User: The target is the LuxR-type helix-turn-helix domain of BjaR1, a transcriptional activator from Bradyrhizobium diazoefficiens. Where does this antibody Fv sit on it?

Target: TPYPSTRLTPREREVISWASQGKSAWEIGEILHITQRTAEEHLATAARKLGAVNRTHAVALAIRHK

Starting Fv: VH: QVQLVQSGAEVKKPGASVKVSCKASGYISALDSINWVRQATGQGLEWMGWMSEFFDTKGYAQKFQGRVTMTRNTSISTAYMELSSLRSEDTAVYYCARAGLINGKPHALAFDVWGQGTTVTVSS VL: QSVLTQPPSVSAAPGQKVTISCSGSSSNIGEFRVYWYQQLPGTAPKLLIYSNSNRPSGIPDRFSGSKSGTSATLGITGLQTGDEADYYCGTRDSSPSVTTVFGGGTKLTVL

The predicted pose of the binder on its target:
Amino acid sequence: TPYPSTRLTPREREVISWASQGKSAWEIGEILHITQRTAEEHLATAARKLGAVNRTHAVALAIRHK
Amino acid sequence: QVQLVQSGAEVKKPGASVKVSCKASGYISALDSINWVRQATGQGLEWMGWMSEFFDTKGYAQKFQGRVTMTRNTSISTAYMELSSLRSEDTAVYYCARAGLINGKPHALAFDVWGQGTTVTVSS
Amino acid sequence: QSVLTQPPSVSAAPGQKVTISCSGSSSNIGEFRVYWYQQLPGTAPKLLIYSNSNRPSGIPDRFSGSKSGTSATLGITGLQTGDEADYYCGTRDSSPSVTTVFGGGTKLTVL
């Protein structure tokens, strides 16, 4: 997709943004006041929306598109 | 060193609103969050909500949902908490507190810097 | 009523040891890390213990924290009159949705 970050929900963008800074799902849960499991779910959904094959690929795609 | 300086004491009538400011000085990381905690005289601490410094994201304790609004003005490093429809049981000291990084890691409730508190008195 | 239960007060003589308990549930202490705060009379609270057992810079090692199951404990050894304060535990709670909760507080009296 030409604009993967524009199709992410606000929460998915937040979660991907923290992941791109090296934060784990646990740390993201602390930052956003959500559970670790919820952070993992957002990361997985963001990866699917970005067409990524894994979390690392999703983060790289999100950085490229801001 | 980060310091949080809050606005001065307020006296309000029931039904009014109050807006407390919390100005940060010193370095503020994008990972910081501002939390608001209140304490009635002789009572314990009560968490009211939080606001992310980086995103326009916030969360309120259920008890205050619908009456509290947390905002910020980043150009002057100031956070605000506004509580509406005041009643006598809202009489309390209101604190802002920062949860920042410790050793590079976020800890949601590591309130390592607190404001001095703002006394709000609600009386008729 | 507080989700986290602390004794309302504890006391001991200078030089002694006390513990302050914080009892919760699987949706709070069982799932999330515990924090402790000291509030000296007339002052704002101060972070004493973070993430169950860690001390921030400036907190002496006679203050300790631990958690087991759904309970947490603050330990204070070598009590000094300056330790006379209110102590609060805090954590997150996921039920029904994620929020922040404090214990009701424990007043420590030295002697």
């Amino acid at each position: 997709t030409p604009y993967p970050s524009t199709r992410l929900t606000p929460r998915e963008r937040e979660v991907i943004s923290w992941a791109s800074q090296g934060k784990s799902a646990w740390e993201i849960g602390e930052i956003l006041h959500i559970t670790q499991r919820t952070a993992e779910e957002h990361l997985a959904t963001a990866a699917r929306k970005l067409g990524a094959v894994n979390r690392t690929h999703a983060v790289a795609l999100a950085i490229r598109h801001k | 060193q980060v310091q949080l300086v809050q606005s001065g004491a307020e006296v309000k009538k029931p039904g009014a609103s109050v807006k407390v400011s919390c100005k940060a000085s010193g370095y503020i990381s994008a990972l910081d969050s501002i939390n608001w905690v209140r304490q009635a005289t002789g009572q314990g601490l009560e968490w009211m909500g939080w606001m992310s410094e980086f995103f326009d994201t916030k969360g309120y304790a259920q008890k205050f949902q619908g009456r509290v609004t947390m905002t910020r003005n980043t150009s002057i490093s100031t956070a605000y908490m506004e509580l509406s429809s005041l009643r006598s049981e809202d009489t309390a000291v209101y604190y802002c507190a920062r949860a920042g990084l410790i050793n590079g890691k976020p800890h949601a409730l590591a309130f390592d810097v607190w404001g001095q508190g703002t006394t709000v008195t609600v009386s008729s | 009523q507080s989700v986290l239960t602390q004794p309302p007060s504890v006391s001991a003589a200078p030089g002694q040891k006390v513990t302050i308990s914080c009892s919760g549930s699987s949706s709070n202490i069982g799932e999330f890390r515990v924090y402790w705060y000291q509030q000296l009379p007339g002052t704002a609270p101060k972070l004493l213990i973070y993430s169950n057992s860690n001390r921030p810079s400036g907190i002496p090692d006679r203050f300790s924290g631990s958690k087991s199951g759904t309970s947490a404990t603050l330990g204070i050894t070598g009590l000094q009159t300056g330790d006379e304060a209110d102590y609060y535990c805090g954590t997150r709670d996921s039920s029904p949705s994620v929020t922040t909760v404090f214990g009701g507080g424990t007043k420590l009296t030295v002697l």

Reply: The site spans the target's helical residues R11, E14, W18, W26, E27 and G29 through L32, plus loop residues K23 and H33 through T35. All structures and binding outcomes here are predictions from modeled interfaces, not measurements. Antibody residues are marked heavy or light and numbered sequentially along each chain; unmarked residues are the target's.

User: What do heavy I102L and heavy H107L do together?

Reply: In CDR-H3, heavy I102 has no steady target contact, and heavy H107 grazes W26 and E30. The variant is predicted to bind more weakly than the start, which remains the parent sequence. No reliable structure emerges to show why.

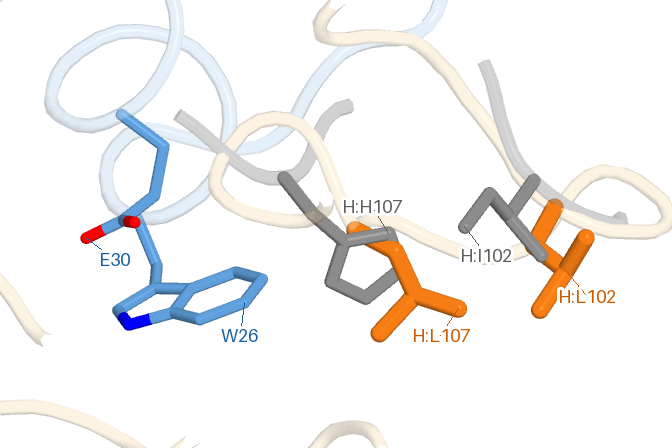
Heavy H107L and I102L near W26 and E30, with old side chains gray, new ones orange and target residues blue. Throughout, dashed lines are the polar contacts of just the one model drawn; a bond that most other predictions lack is treated as absent in the text.

User: And heavy A108Y with light R92K?

Reply: Heavy A108 rests against E30 and H33, its backbone hydrogen-bonding to E30. Light R92, in CDR-L3, forms a salt bridge with E30, hydrogen-bonds to the G29 and I34 backbones, and touches H33. Predicted affinity decreases. The new geometry is uncertain, but tyrosine may crowd the site, or lysine may miss arginine's hydrogen bonds.

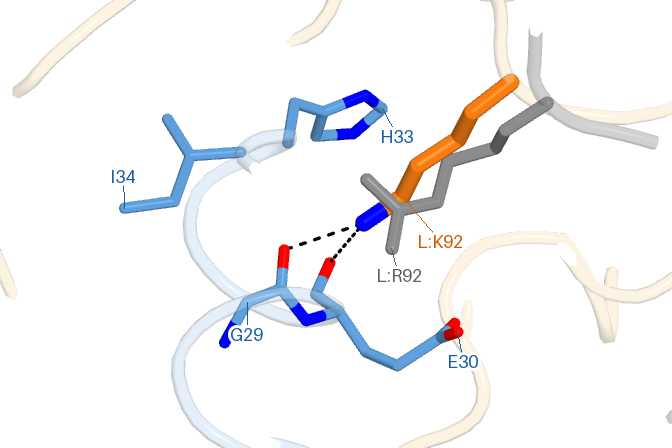
Light R92K beside G29, E30, H33 and I34.

User: What about heavy P106I?

Reply: This CDR-H3 proline lies against E27 and I31. Computed binding goes down. No dependable pose results, though a beta-branched side chain, which forks next to the backbone, may fit this loop poorly.

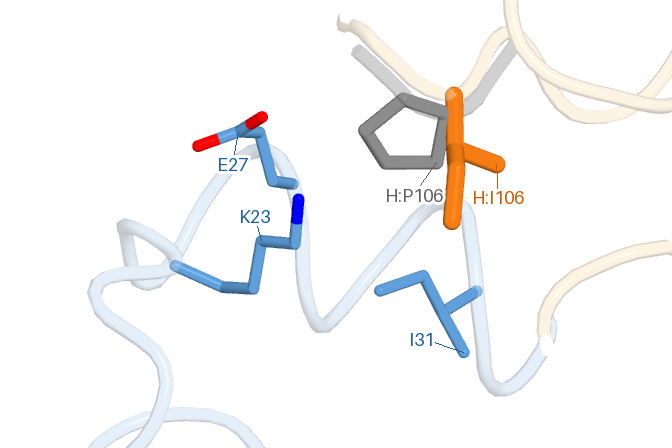
Heavy P106I with K23, E27 and I31.

User: How about heavy W50L plus heavy F55K?

Reply: In CDR-H2, heavy W50 contacts L32 and H33, while heavy F55 meets E14, S17 and W18. Predicted affinity is about unchanged, and the parent sequence stays. Heavy L50 keeps H33, heavy K55 only brushes E14, and heavy T57 loses its hydrogen bond to E14. The contacts don't explain why these losses are tolerated.

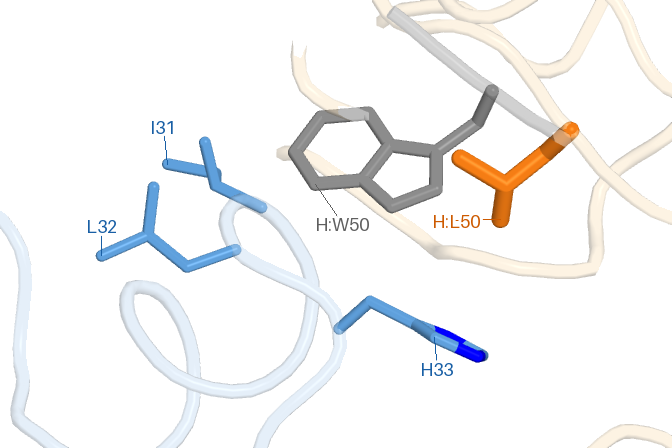
Heavy W50L near I31, L32 and H33.

User: And heavy W50H with light V98M?

Reply: Heavy W50 touches L32 and H33, and light V98, in CDR-L3, touches H33 and I34. The pair is predicted to diminish binding. Its placement is unclear; either replacement might disturb packing around H33.

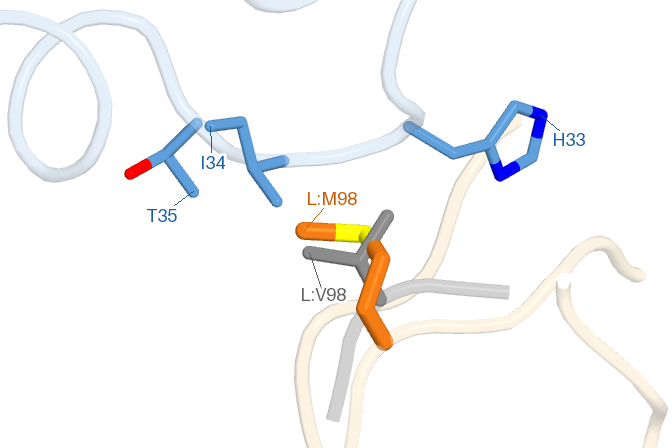
Light V98M beside H33, I34 and T35.

User: What does heavy H107Y do?

Reply: The histidine only skims W26 and E30. With tyrosine, predicted affinity increases, and this variant becomes the parent sequence. Heavy Y107 packs against W26, suggesting that its larger aromatic ring reaches the tryptophan better.

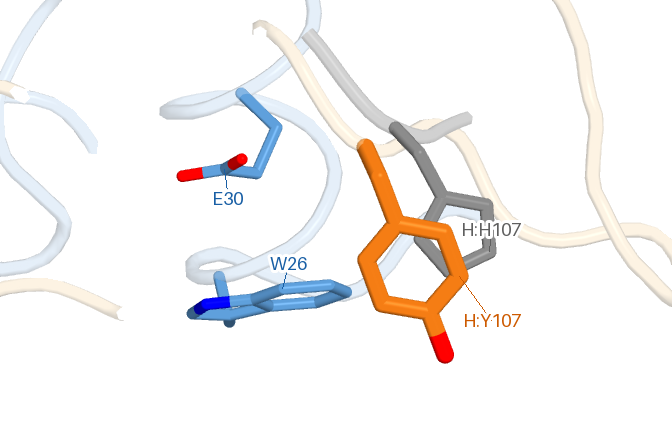
Heavy H107Y with W26 and E30.

User: What about heavy A108H and light S94T?

Reply: Heavy A108 sits against E30 and H33, while light S94, in CDR-L3, hardly reaches T35. Computed binding goes down sharply, with no trustworthy pose. Both variants that enlarge heavy A108 fare badly, hinting at limited room, although neither isolates that replacement.

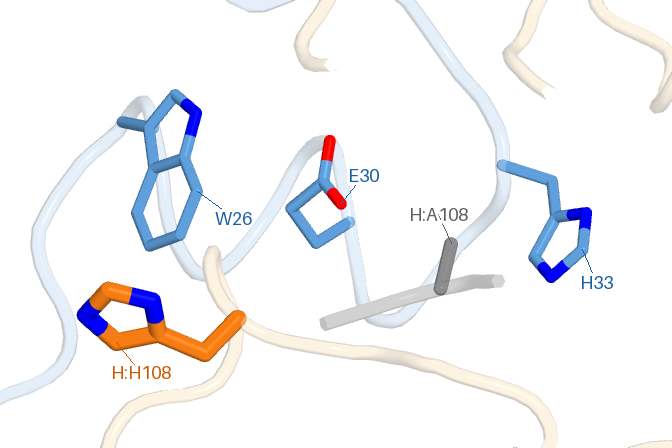
Heavy A108H laid onto the parent sequence's pose, near W26, E30 and H33.

User: And heavy T57I with heavy Y107T?

Reply: Heavy T57, in CDR-H2, hydrogen-bonds to E14, and heavy Y107 leans on W26. This variant is predicted to bind far more weakly. Its contacts are unresolved, but isoleucine lacks the hydroxyl and threonine lacks the ring, so either loss could matter.

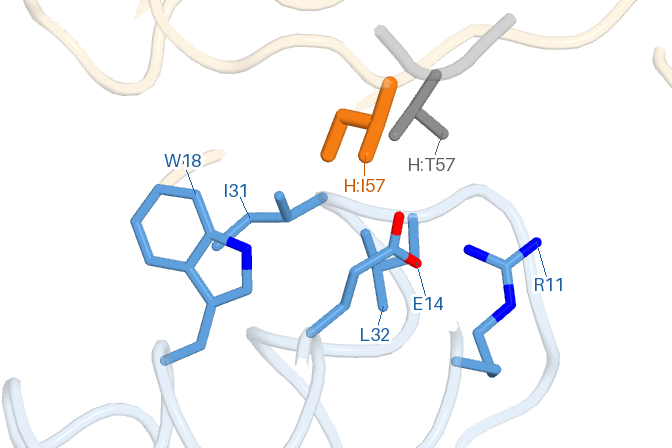
Heavy T57I among R11, E14, W18, I31 and L32.

User: How do heavy S52L and heavy E53F fare?

Reply: Neither original CDR-H2 residue touches the target steadily. Together the replacements are predicted to boost binding, and both enter the parent sequence. Heavy L52 now meets I31, while heavy F53 makes no lasting contact. Added hydrophobic packing is a plausible cause, though removing a negative charge facing a glutamate-rich target could also help.

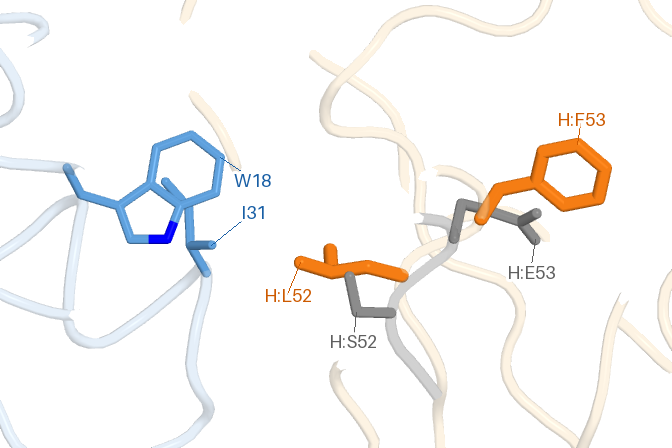
Heavy S52L and E53F with W18 and I31.

User: What about heavy K105D plus light R33K?

Reply: Heavy K105, in CDR-H3, brushes W26 and E27, and light R33, in CDR-L1, lies against W26. Predicted affinity decreases steeply, and the model settles on no clear arrangement. Aspartate may repel E27, or lysine may cover W26 less well than arginine's flat guanidinium group.

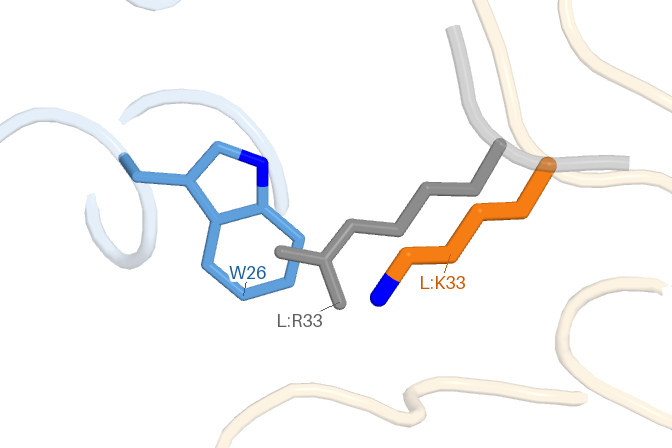
Light R33K beside W26.

User: And light R92I with light S94T?

Reply: Light R92 engages G29, E30, H33 and I34, while light S94 grazes T35. The pair is predicted to diminish binding greatly. No firm structure is available, but isoleucine cannot supply arginine's salt bridge or side-chain hydrogen bonds, a likely cost.

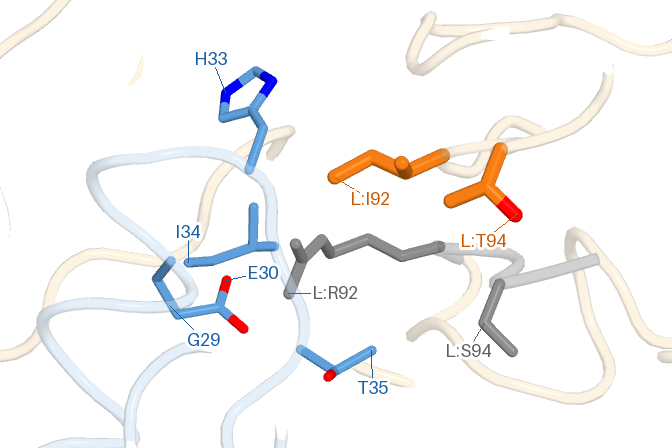
Light R92I and S94T near G29, E30, H33, I34 and T35.

User: What happens with light R33M and light R92L?

Reply: The first arginine contacts W26, and the second makes the polar network around E30. Computed binding goes far down. The pose is uncertain; losing both positive charges may hurt at this acidic site, but their shares cannot be separated.

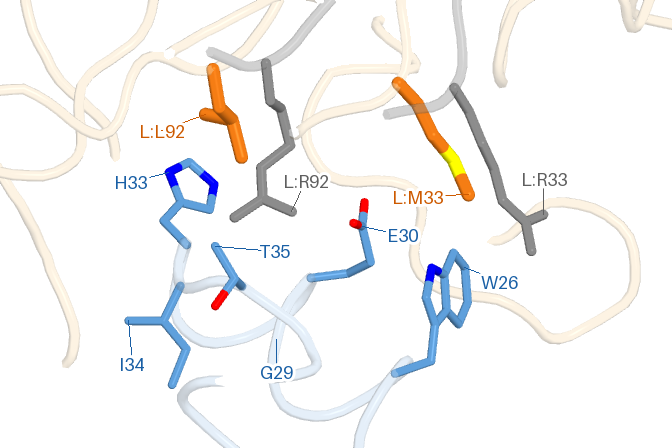
Light R92L and R33M with W26, G29, E30, H33, I34 and T35.

User: What does heavy P106I do in the current parent sequence?

Reply: The proline still touches E27 and I31. The variant is again predicted to bind more weakly. Heavy I106 contacts E30 and I31 but not E27, and heavy L31 loses I31, suggesting that the branched side chain disturbs nearby packing.

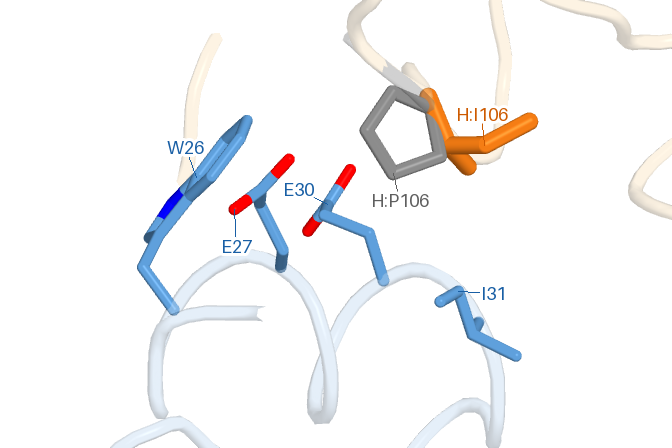
Heavy P106I among W26, E27, E30 and I31.

User: And heavy F55V with heavy K105V?

Reply: Heavy F55 rests on W18, and heavy K105 skims W26 and E27. Computed binding holds roughly level, so the parent sequence is kept. Heavy V55 has no steady contact and heavy A108 loses H33, but heavy V105 packs against W26, perhaps offsetting those losses.

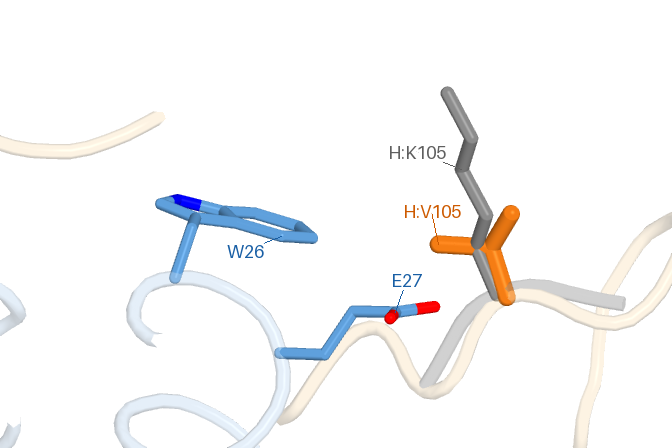
Heavy K105V beside W26 and E27.

User: How about light R92Y alone?

Reply: The arginine bonds with G29, E30 and I34 and touches H33. Predicted affinity decreases greatly, leaving no credible pose. This single replacement isolates the position, and suggests that a neutral ring cannot substitute for arginine's charge and hydrogen-bond donors.

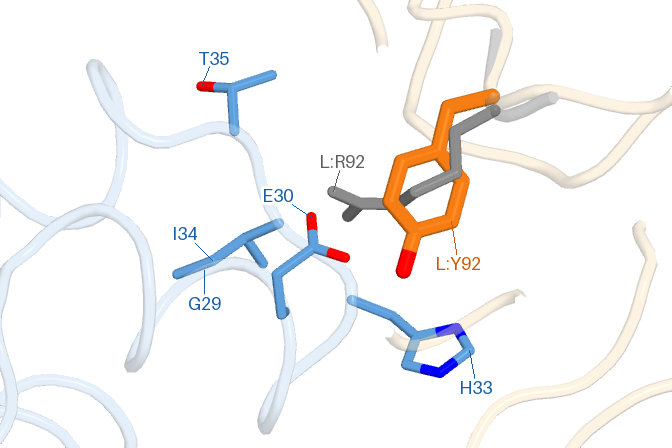
Light R92Y with G29, E30, H33, I34 and T35.

User: What about heavy L31A plus heavy P106F?

Reply: Heavy L31, in CDR-H1, contacts W18 and I31, and heavy P106 contacts E27 and I31. The variant is predicted to bind more tightly and becomes the parent sequence. Heavy A31 keeps the leucine's partners. Heavy F106 covers E27, E30 and I31 and makes a backbone hydrogen bond to E27, while heavy A108 loses H33. Phenylalanine offers a broad ring and the backbone NH that proline lacks, without isoleucine's beta branch. That may explain the gain, though neither replacement is tested alone.

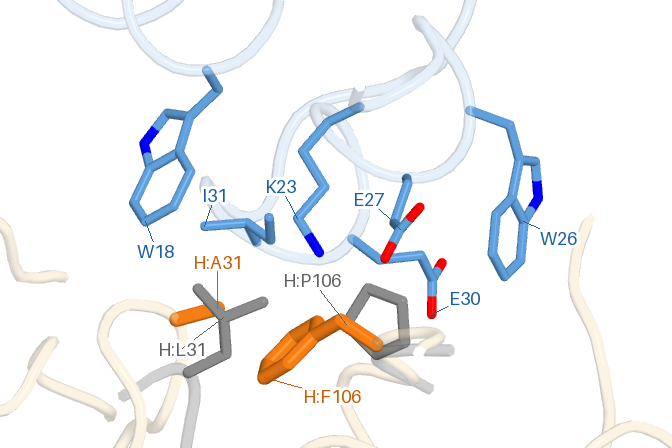
Heavy P106F and L31A among W18, K23, W26, E27, E30 and I31.

User: And heavy G104A with light R92Y?

Reply: Heavy G104, in CDR-H3, lightly touches K23 and E27, and light R92 retains its network around E30. Computed binding goes down sharply. The structure is unresolved, but light R92Y alone causes a large drop in the previous parent sequence, so it could account for this one.

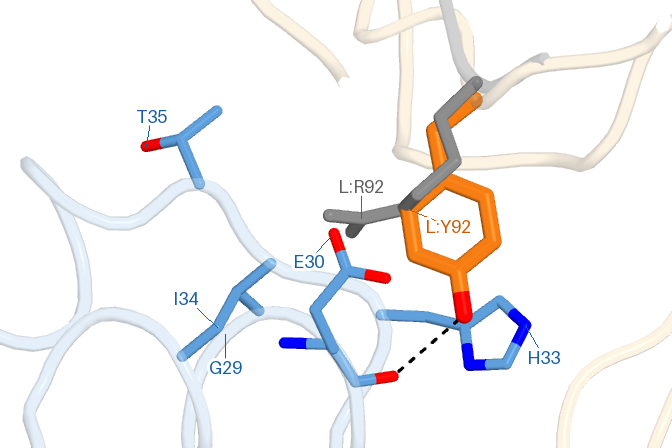
Light R92Y near G29, E30, H33, I34 and T35.

User: Which variant ranks highest overall?

Reply: The one carrying heavy L31A, S52L, E53F, P106F and H107Y, with the light chain unchanged. It is predicted to bind far more tightly than the start, with moderate confidence in its modeled interface.

Its sequence: VH: QVQLVQSGAEVKKPGASVKVSCKASGYISAADSINWVRQATGQGLEWMGWMLFFFDTKGYAQKFQGRVTMTRNTSISTAYMELSSLRSEDTAVYYCARAGLINGKFYALAFDVWGQGTTVTVSS VL: QSVLTQPPSVSAAPGQKVTISCSGSSSNIGEFRVYWYQQLPGTAPKLLIYSNSNRPSGIPDRFSGSKSGTSATLGITGLQTGDEADYYCGTRDSSPSVTTVFGGGTKLTVL

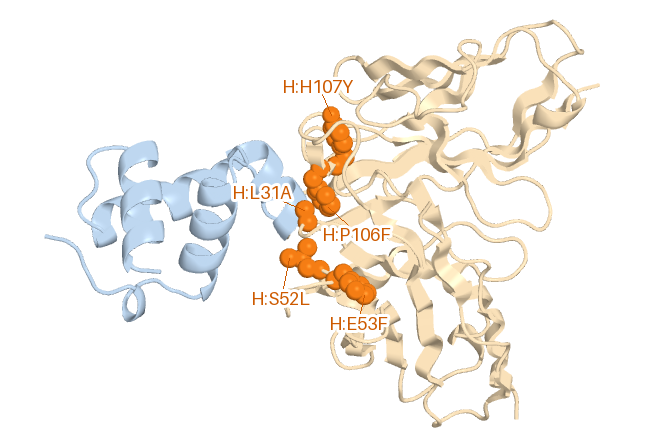
The final complex, with the target pale blue, the antibody pale orange and side chains that differ from the start as orange spheres.

User: What does this target want from a binder?

Reply: The predictions most clearly favor arginine at light 92, pairing with E30 and the G29 and I34 backbones. In CDR-H3 they favor tyrosine at heavy 107 against W26 and, judging from paired replacements, phenylalanine at heavy 106 and a small residue at heavy 108. Nonpolar side chains at heavy 31, 50 and 52 surround I31, and light R33 adds packing on W26. Heavy 55 appears tolerant, and the hydrogen bond from heavy T57 to E14 may be dispensable.

The predictions disfavor replacing light R92 or putting isoleucine at heavy 106. Less certainly, they argue against bulk at heavy 108 and a negative charge at heavy 105, beside E27.